Q: A lysine on a target helix lies at the heart of this site. The target is a nuclear transport factor 2 family protein from Nocardiaceae, and the binder is an antibody Fv, numbered sequentially along each chain.

Target: MTTPRELADRYVERVNAGDLEGIVALFAVDAELLNPFGHFVGSDQVRGFYEKTILTVVPRVTAAGWVEQDNRIAFELEARVDGYQAVQYAMDHLTMSADREHIGRMALYYRQLSQ

Starting binder: VH: QVQLQQSGAELMKPGASVKISCKSTGYTYDSEFMEWIKQRPGHGLEWIGEIGLKYRFLNYNEKFKGKATFTADTSSNTAYMQLSSLTFEDSAVYYCARASSSRKSRTMDYWGQGTSVTVSS VL: DIVMTQSPSSLSASLGGRVTITCKASQDVFIPVGWYQHRPGKGPRLLIHYGSKTAPGIPSRFSGGGSGRDYSFNISNLEPEDIATYYCLQPLLFSTFGGGTKLEIK

Structure prediction before any mutation:
């Protein structure tokens, strides 16, 4: 049985590797992904989001501030993109699927840049 | 080098459908999207949507859902956009566009020459 | 949806001069905007990507900058072929063009 932390660690690792299919494989087939750009439901929509972001930009992501309870984990992210000076800050909230092997719901909350 | 060749101008009647083609020549690139853009006379550029050529991800501007339908034939390197139930508002020049393989950014480096669609009674 | 507010909608400048065009996004964008030139009778052309990187074959007199929500685009040493409409584009997910800026040169 996979822990939320183990699943989050794999997620961060695969994002850093630019591994689109590896990222999608972590999500349940009926998983939900929520972020300021929309609500993405199911493998095809999740794949589309990461294909557009990961293949366009291969970010270097670091994670910290882990808070884990039951089938959920929340963590802070810093994302850096080569050739871009700004650092993007976010908080991710990952909820495992009922089978406790996949991401059932992932919510991304971005820090709003001042000005 | 990549070149995009679109099908020719179309004169259409209201209520009809039209299918515009966009053929890529040059090297085929992984994980590319074909973008579709509309420009009415006297108006700016408007993004219609895109199709992912490898995984067939379809992404439509909400305004064009039900109006535009994207398909692609990887074996011929040709993407298609069908516009249905044509009205006068669909009279425009339509462009396809694609990013070059040498970049990881979301850009539209290569543009087709445009396809003029005129809808009139 | 992200709305791109481009200013000004038109402008006029002298040969050899300099112009600045701005775009403001309705929310922060992760991928900085691109800038496109659309000359009459031609297809659009990419000038700047990633907010500030000049596309291959584009003269250095075209430049861009900004971050977050606020982006700018500059043309220096204006030449007759720069008569065009210029567009910013936010390229992530639901791509959105700015309203365009029509440049005239006197």
């Amino acid at each position: 049985m996979t822990t939320p932390r183990e699943l989050a660690d794999r997620y961060v690792e695969r994002v850093n590797a630019g591994d689109l299919e590896g990222i999608v494989a972590l999500f349940a087939v009926d998983a939900e992904l929520l972020n300021p750009f929309g609500h993405f439901v199911g493998s095809d929509q999740v794949r589309g989001f990461y294909e557009k972001t990961i293949l366009t930009v291969v970010p270097r992501v670091t994670a910290a501030g882990w808070v884990e309870q039951d089938n959920r984990i929340a963590f802070e992210l810093e994302a850096r993109v080569d050739g871009y000076q700004a650092v993007q800050y976010a908080m991710d909230h990952l909820t495992m699927s009922a089978d406790r092997e996949h991401i059932g719901r992932m919510a991304l909350y971005y820090r709003q840049l001042s000005q | 080098q990549v070149q995009l060749q679109q099908s020719g101008a179309e004169l259409m009647k209201p209520g009809a459908s039209v299918k515009i083609s966009c053929k890529s020549t040059g090297y085929t690139y992984d994980s590319e999207f074909m973008e579709w853009i509309k420009q009415r006379p006297g108006h700016g550029l408007e993004w219609i949507g895109e199709i992912g050529l490898k995984y067939r991800f379809l992404n439509y501007n909400e305004k064009f859902k039900g109006k535009a339908t994207f398909t692609a034939d990887t074996s011929s390197n040709t993407a298609y956009m069908q516009l249905s139930s044509l009205t006068f508002e669909d009279s425009a020049v339509y462009y396809c566009a694609r990013a070059s393989s040498s970049r990881k950014s979301r850009t539209m480096d290569y543009w087709g020459q445009g396809t003029s669609v005129t809808v009139s009674s | 949806d992200i709305v791109m507010t481009q200013s000004p909608s038109s402008l006029s400048a002298s040969l050899g001069g300099r112009v600045t065009i701005t775009c403001k996004a309705s929310q922060d964008v992760f991928i900085p905007v691109g800038w496109y030139q659309h000359r009459p009778g031609k297809g659009p052309r990419l000038l700047i990507h990633y907010g500030s990187k000049t596309a291959p074959g584009i003269p250095s007199r075209f430049s861009g900058g900004g971050s977050g929500r606020d982006y700018s685009f500059n043309i220096s040493n204006l030449e007759p072929e720069d008569i065009a409409t210029y567009y910013c584009l936010q390229p992530l997910l639901f791509s959105t063009f700015g309203g365009g800026t029509k440049l005239e040169i006197k």

What surrounds that lysine?

A: It is K52, which forms a salt bridge with heavy-chain E50 and touches heavy-chain F33, F57 and R106. Every structure and binding outcome here is a computed prediction, not a measurement. Residues without a chain label are the target's, and the reference is the best design so far.

Q: Heavy-chain Y55, in CDR-H2, rests against R47 and E51. Is Y55R predicted to be enhancing, neutral or detrimental?

A: Detrimental. No reliable pose emerges. Arginine gives up the aromatic ring and may also be repelled by R47.

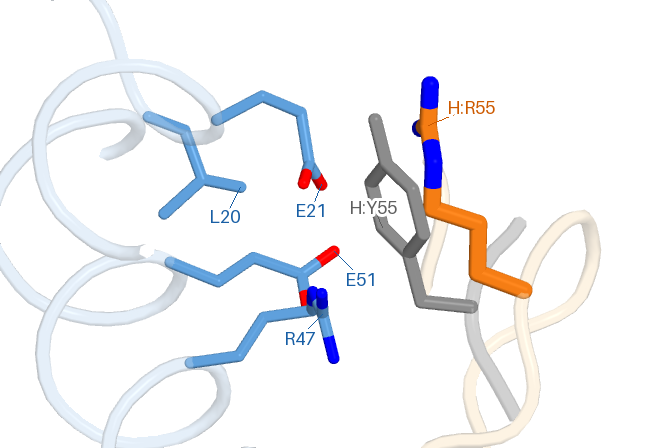
Heavy-chain Y55R near R47 and E51, with the old side chain gray, the new one orange and target residues blue. The close-ups each come from a single predicted structure, whose polar contacts are dashed; a bond that most other predictions lack is treated as absent in the text.

Q: Light-chain Y50 grazes T56, while light-chain L93, in CDR-L3, touches F37 and hydrogen-bonds to K52 through the backbone. Do Y50N and L93F improve predicted binding?

A: Yes, and this becomes the reference. The asparagine makes no lasting contact, but the phenylalanine meets F37, F40, F49 and K52. A ring plausibly suits this aromatic cluster, though neither edit is tried alone.

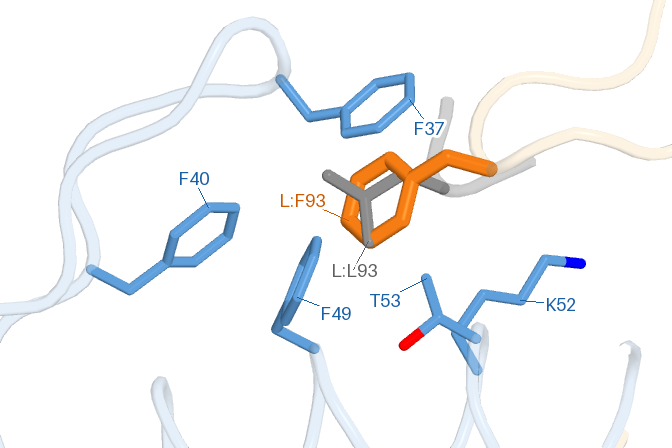
Light-chain L93F with F37, F40, F49 and K52.

Q: Heavy-chain F57 lies against G48, and heavy-chain S102 brushes L55 and T56. How does a design with F57W and S102P bind in the model?

A: Far more weakly than the reference, with no dependable pose. Tryptophan may crowd the helix, or proline may distort CDR-H3.

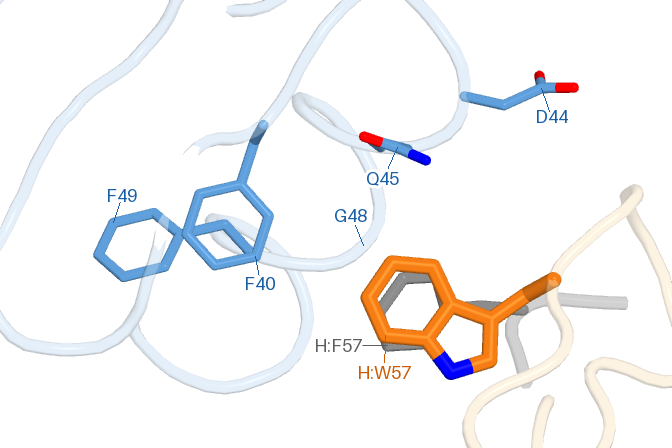
Heavy-chain F57W near Q45, G48 and F49.

Q: Heavy-chain K104 and S105, in CDR-H3, both skim T56. Which way does predicted affinity move with K104T and S105N?

A: Downward. The threonine only grazes L55 and T56, and the asparagine finds no steady partner. Heavy-chain R103 loses V58, perhaps outweighing a new hydrogen bond from light-chain Y71 to Y84.

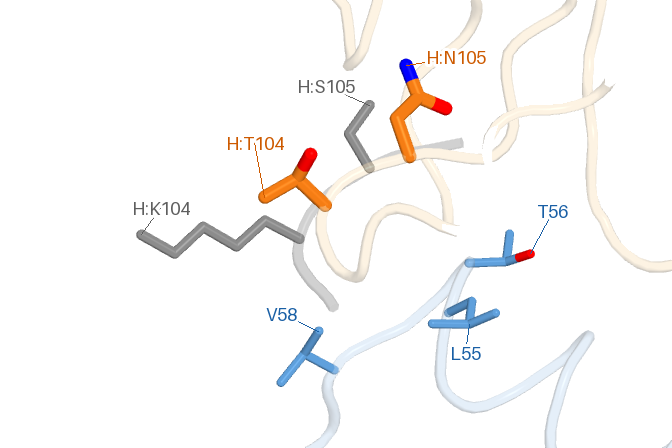
Heavy-chain K104T and S105N near L55, T56 and V58.

Q: Heavy-chain F57 covers G48, and heavy-chain R103 leans on V58. Do F57S and R103F give a tighter or looser predicted binder?

A: Looser. The serine hydrogen-bonds to E51, while the new phenylalanine just brushes T56 and V57. Both original packing contacts disappear, which probably costs more than the bond returns.

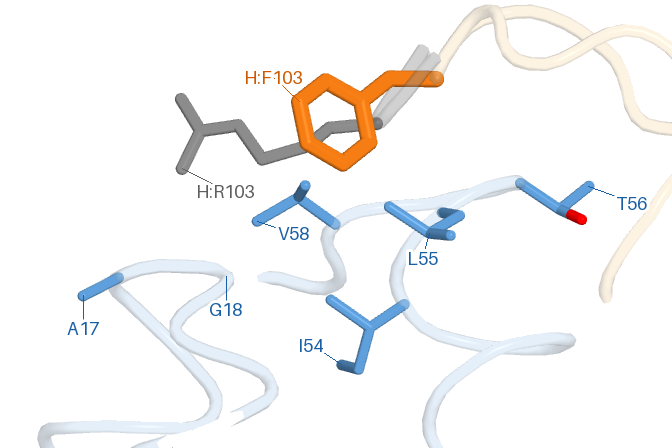
Heavy-chain R103F near T56 and V58.

Q: Heavy-chain S105 makes glancing contact with T56. With S105V as the only difference, would predicted binding stay the same?

A: No, it would decrease. Valine hardly reaches T56 either. Contacts shift elsewhere, with heavy-chain Y55 losing a hydrogen bond to E21, but they offer no clear explanation.

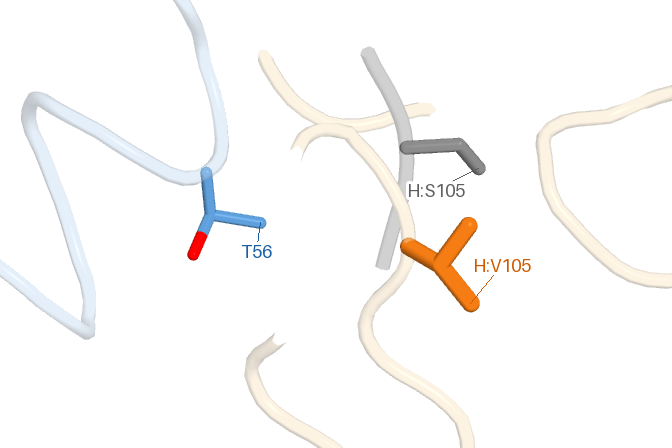
Heavy-chain S105V beside T56.

Q: In the reference, heavy-chain Y55 has that bond to E21 and lies against R47 and E51. How would you classify the predicted effect of Y55D?

A: Detrimental, leaving the pose uncertain. Both charges fare poorly here, suggesting that the ring itself matters.

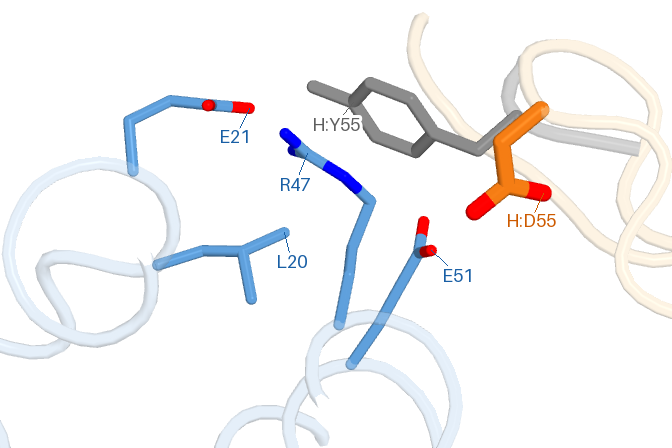
Heavy-chain Y55D near E21, R47 and E51.

Q: Heavy-chain S101 grazes L55, and light-chain F30, in CDR-L1, contacts A86 and Q88. Are S101T and F30L a predicted improvement?

A: No, a regression, without a trustworthy pose. Leucine may cover this surface less well than a flat ring, although the threonine could also be responsible.

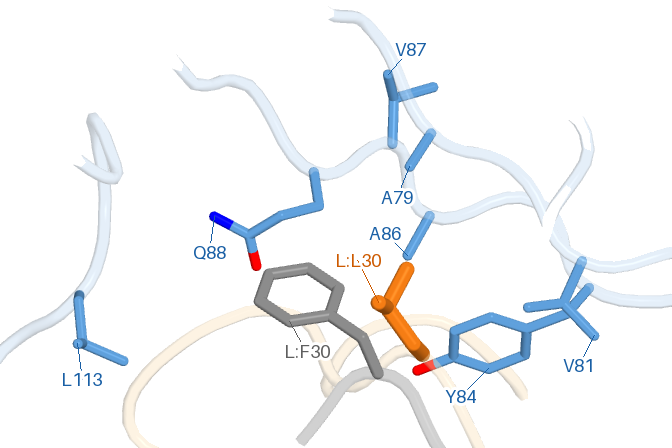
Light-chain F30L near Y84, A86 and Q88.

Q: Heavy-chain F33, in CDR-H1, sits against E51 and K52, and light-chain P91 brushes K52. How does the modelled design with F33N and P91D compare?

A: It binds far more weakly, and no convincing pose forms. Removing a ring from beside K52 and a proline from CDR-L3 may undermine the center of the interface.

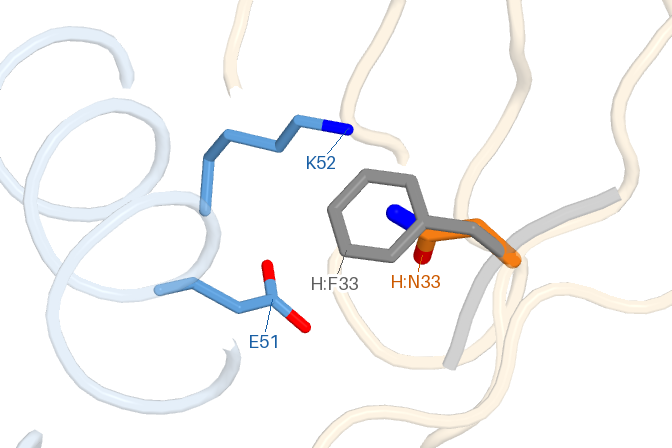
Heavy-chain F33N beside E51 and K52.

Q: Heavy-chain R103 contacts V58, while light-chain D28 skims L113. Where does predicted affinity go with R103W and D28M?

A: Downward, although the methionine reaches A86. The tryptophan merely grazes T56. Like phenylalanine earlier, it gives up V58, so arginine's flexible reach may fit better than a ring.

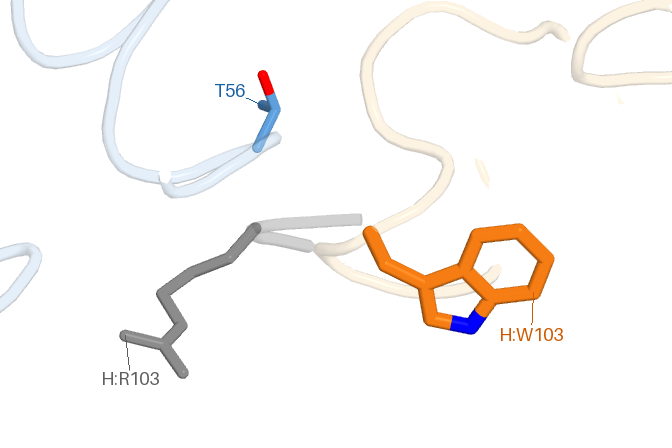
Heavy-chain R103W near T56.

Q: Heavy-chain R56, in CDR-H2, has no consistent target contact. Is R56D predicted to bind more tightly or more loosely?

A: More tightly, and it becomes the reference. The aspartate settles against D44 with a backbone hydrogen bond, and heavy-chain Y55 gains D44 and G48 while releasing E21. Two acids should not attract, so better seating of the loop is the likelier reason.

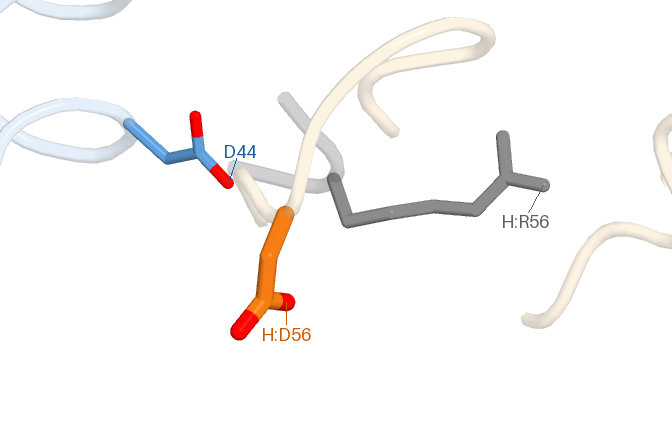
Heavy-chain R56D beside D44.

Q: Light-chain F30 now touches V81 and Q88, and light-chain I31 rests on T56 and V57. With only F30Q and I31N, would predicted binding hold steady?

A: No, it would decrease. The glutamine shifts to V57 and Y84, and the asparagine has no stable contact. Polar amides probably suit this valine-rich patch poorly.

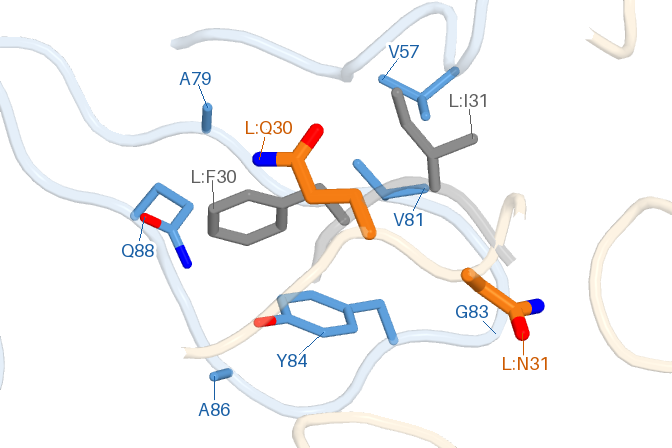
Light-chain F30Q and I31N near V57, V81, Y84 and Q88.

Q: Heavy-chain Y55 contacts D44, R47, G48 and E51, and heavy-chain F57 contacts G48 and K52. Light-chain D28 grazes Y84 and L113, and light-chain I31 meets T56 and V57. Classify the predicted effect of Y55L, F57P, D28T and I31V together.

A: Strongly detrimental, with no reliable pose. Losing both CDR-H2 rings is a plausible cause, but the edits cannot be separated.

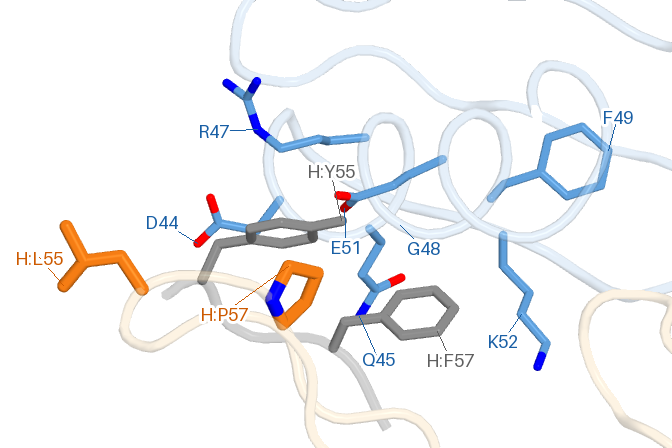
Heavy-chain Y55L and F57P along D44, R47, G48 and K52.

Q: Those same rings flank heavy-chain D56, which bonds to D44, while heavy-chain R106 touches T56. Do Y55M, D56G, F57L and R106Q improve predicted binding?

A: No, they are a large regression, and the pose is unresolved. Hydrophobic side chains may be no substitute for rings here, though glycine could also loosen the loop.

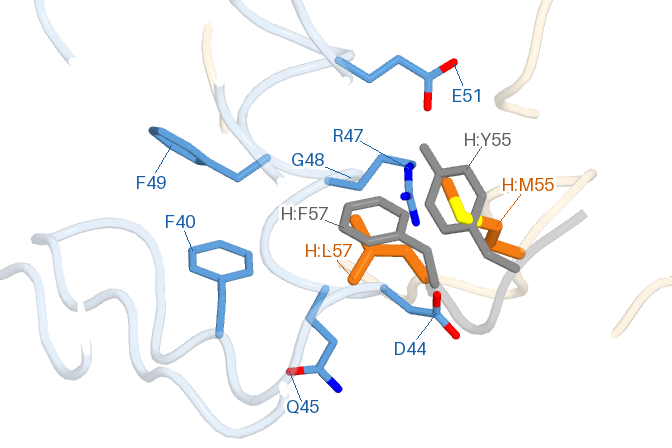
Heavy-chain Y55M and F57L near D44, R47, G48 and E51.

Q: Heavy-chain F33 lies against E51 and K52, and heavy-chain R106 against T56. Describe the predicted binding with F33A and R106I.

A: It is weaker than the reference's. Isoleucine keeps T56, but alanine makes no steady contact, and heavy-chain E50 no longer presses against K52. The missing ring probably leaves the lysine less enclosed.

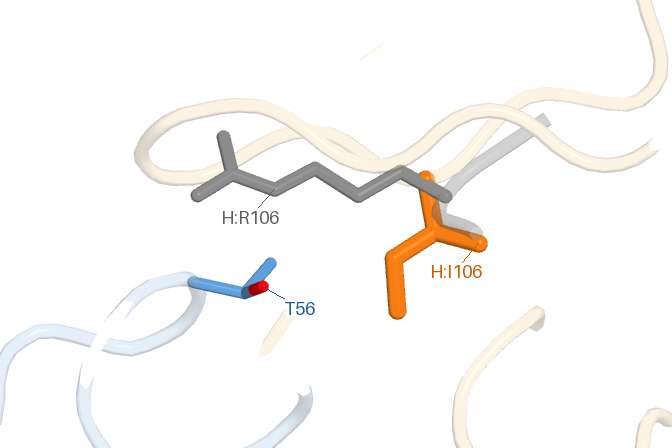
Heavy-chain R106I beside T56.

Q: Heavy-chain F33 touches E51 and K52, whereas heavy-chain S101 has no lasting contact. Which direction does predicted affinity take with F33Y and S101V?

A: Upward, making this the reference. Tyrosine preserves the ring's contacts and adds a hydrogen bond to E51, while valine reaches E51 and T56. Heavy-chain R103 also regains V58. Either edit, or both, could account for the gain.

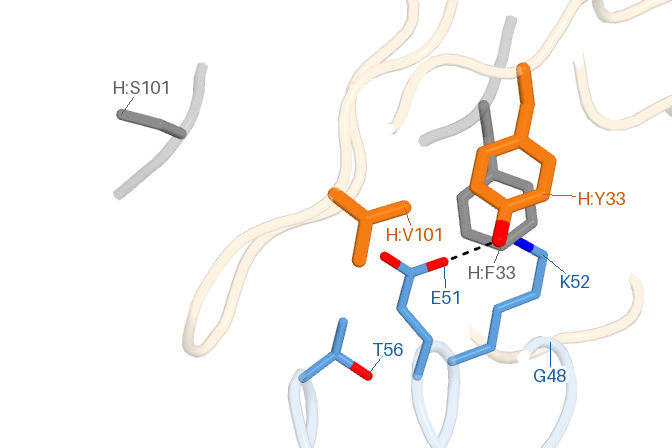
Heavy-chain F33Y and S101V with E51, K52 and T56.

Q: Light-chain F94 rests on F37, while heavy-chain D30, heavy-chain D109 and light-chain S95 have no steady contacts. Do F94R, D30G, D109E and S95Y make predicted binding tighter or looser?

A: Tighter, so all are kept. The arginine hydrogen-bonds to the backbone of F37, and the other new residues still lack steady contacts. Light-chain F93 gains a backbone bond with K52. These bonds may anchor CDR-L3, but no edit can be credited individually.

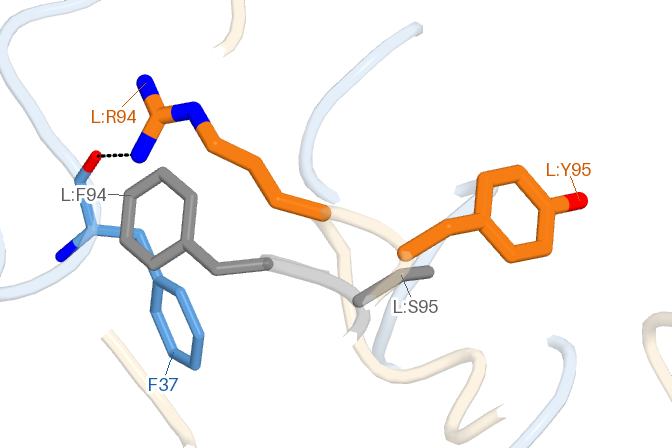
Light-chain F94R and S95Y near F37.

Q: Which design is best overall?

A: That one, which has a confidently modelled interface and is predicted to bind far better than the start.

Its sequence: VH: QVQLQQSGAELMKPGASVKISCKSTGYTYGSEYMEWIKQRPGHGLEWIGEIGLKYDFLNYNEKFKGKATFTADTSSNTAYMQLSSLTFEDSAVYYCARASVSRKSRTMEYWGQGTSVTVSS VL: DIVMTQSPSSLSASLGGRVTITCKASQDVFIPVGWYQHRPGKGPRLLIHNGSKTAPGIPSRFSGGGSGRDYSFNISNLEPEDIATYYCLQPLFRYTFGGGTKLEIK

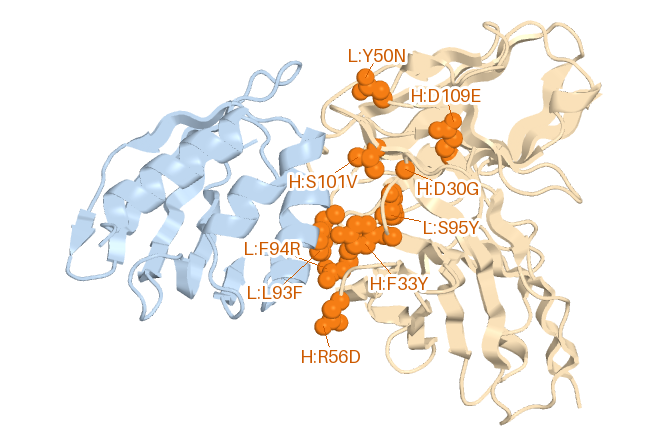
The final complex, with the target pale blue, the binder pale orange and side chains that differ from the start as orange spheres.

Q: What does this target want from a binder?

A: The predictions favor enclosing K52 with aromatic rings and an acid: heavy-chain Y33, which also bonds to E51, heavy-chain F57, light-chain F93 and the salt bridge from heavy-chain E50. Light-chain F93 also engages the F37, F40 and F49 cluster, with light-chain R94 bonding to the backbone of F37.

Near D44 and R47, they favor a ring at heavy-chain 55 and aspartate over arginine at heavy-chain 56. Around V57, V81 and Y84, they favor hydrophobic light-chain F30 and I31, with the long heavy-chain R103 reaching V58.

They disfavor charge at heavy-chain 55. Judging from combined edits, they also disfavor losing the rings at heavy-chain 33 and 57, tryptophan at heavy-chain 57, aromatics at heavy-chain 103 and polar amides at light-chain 30 and 31.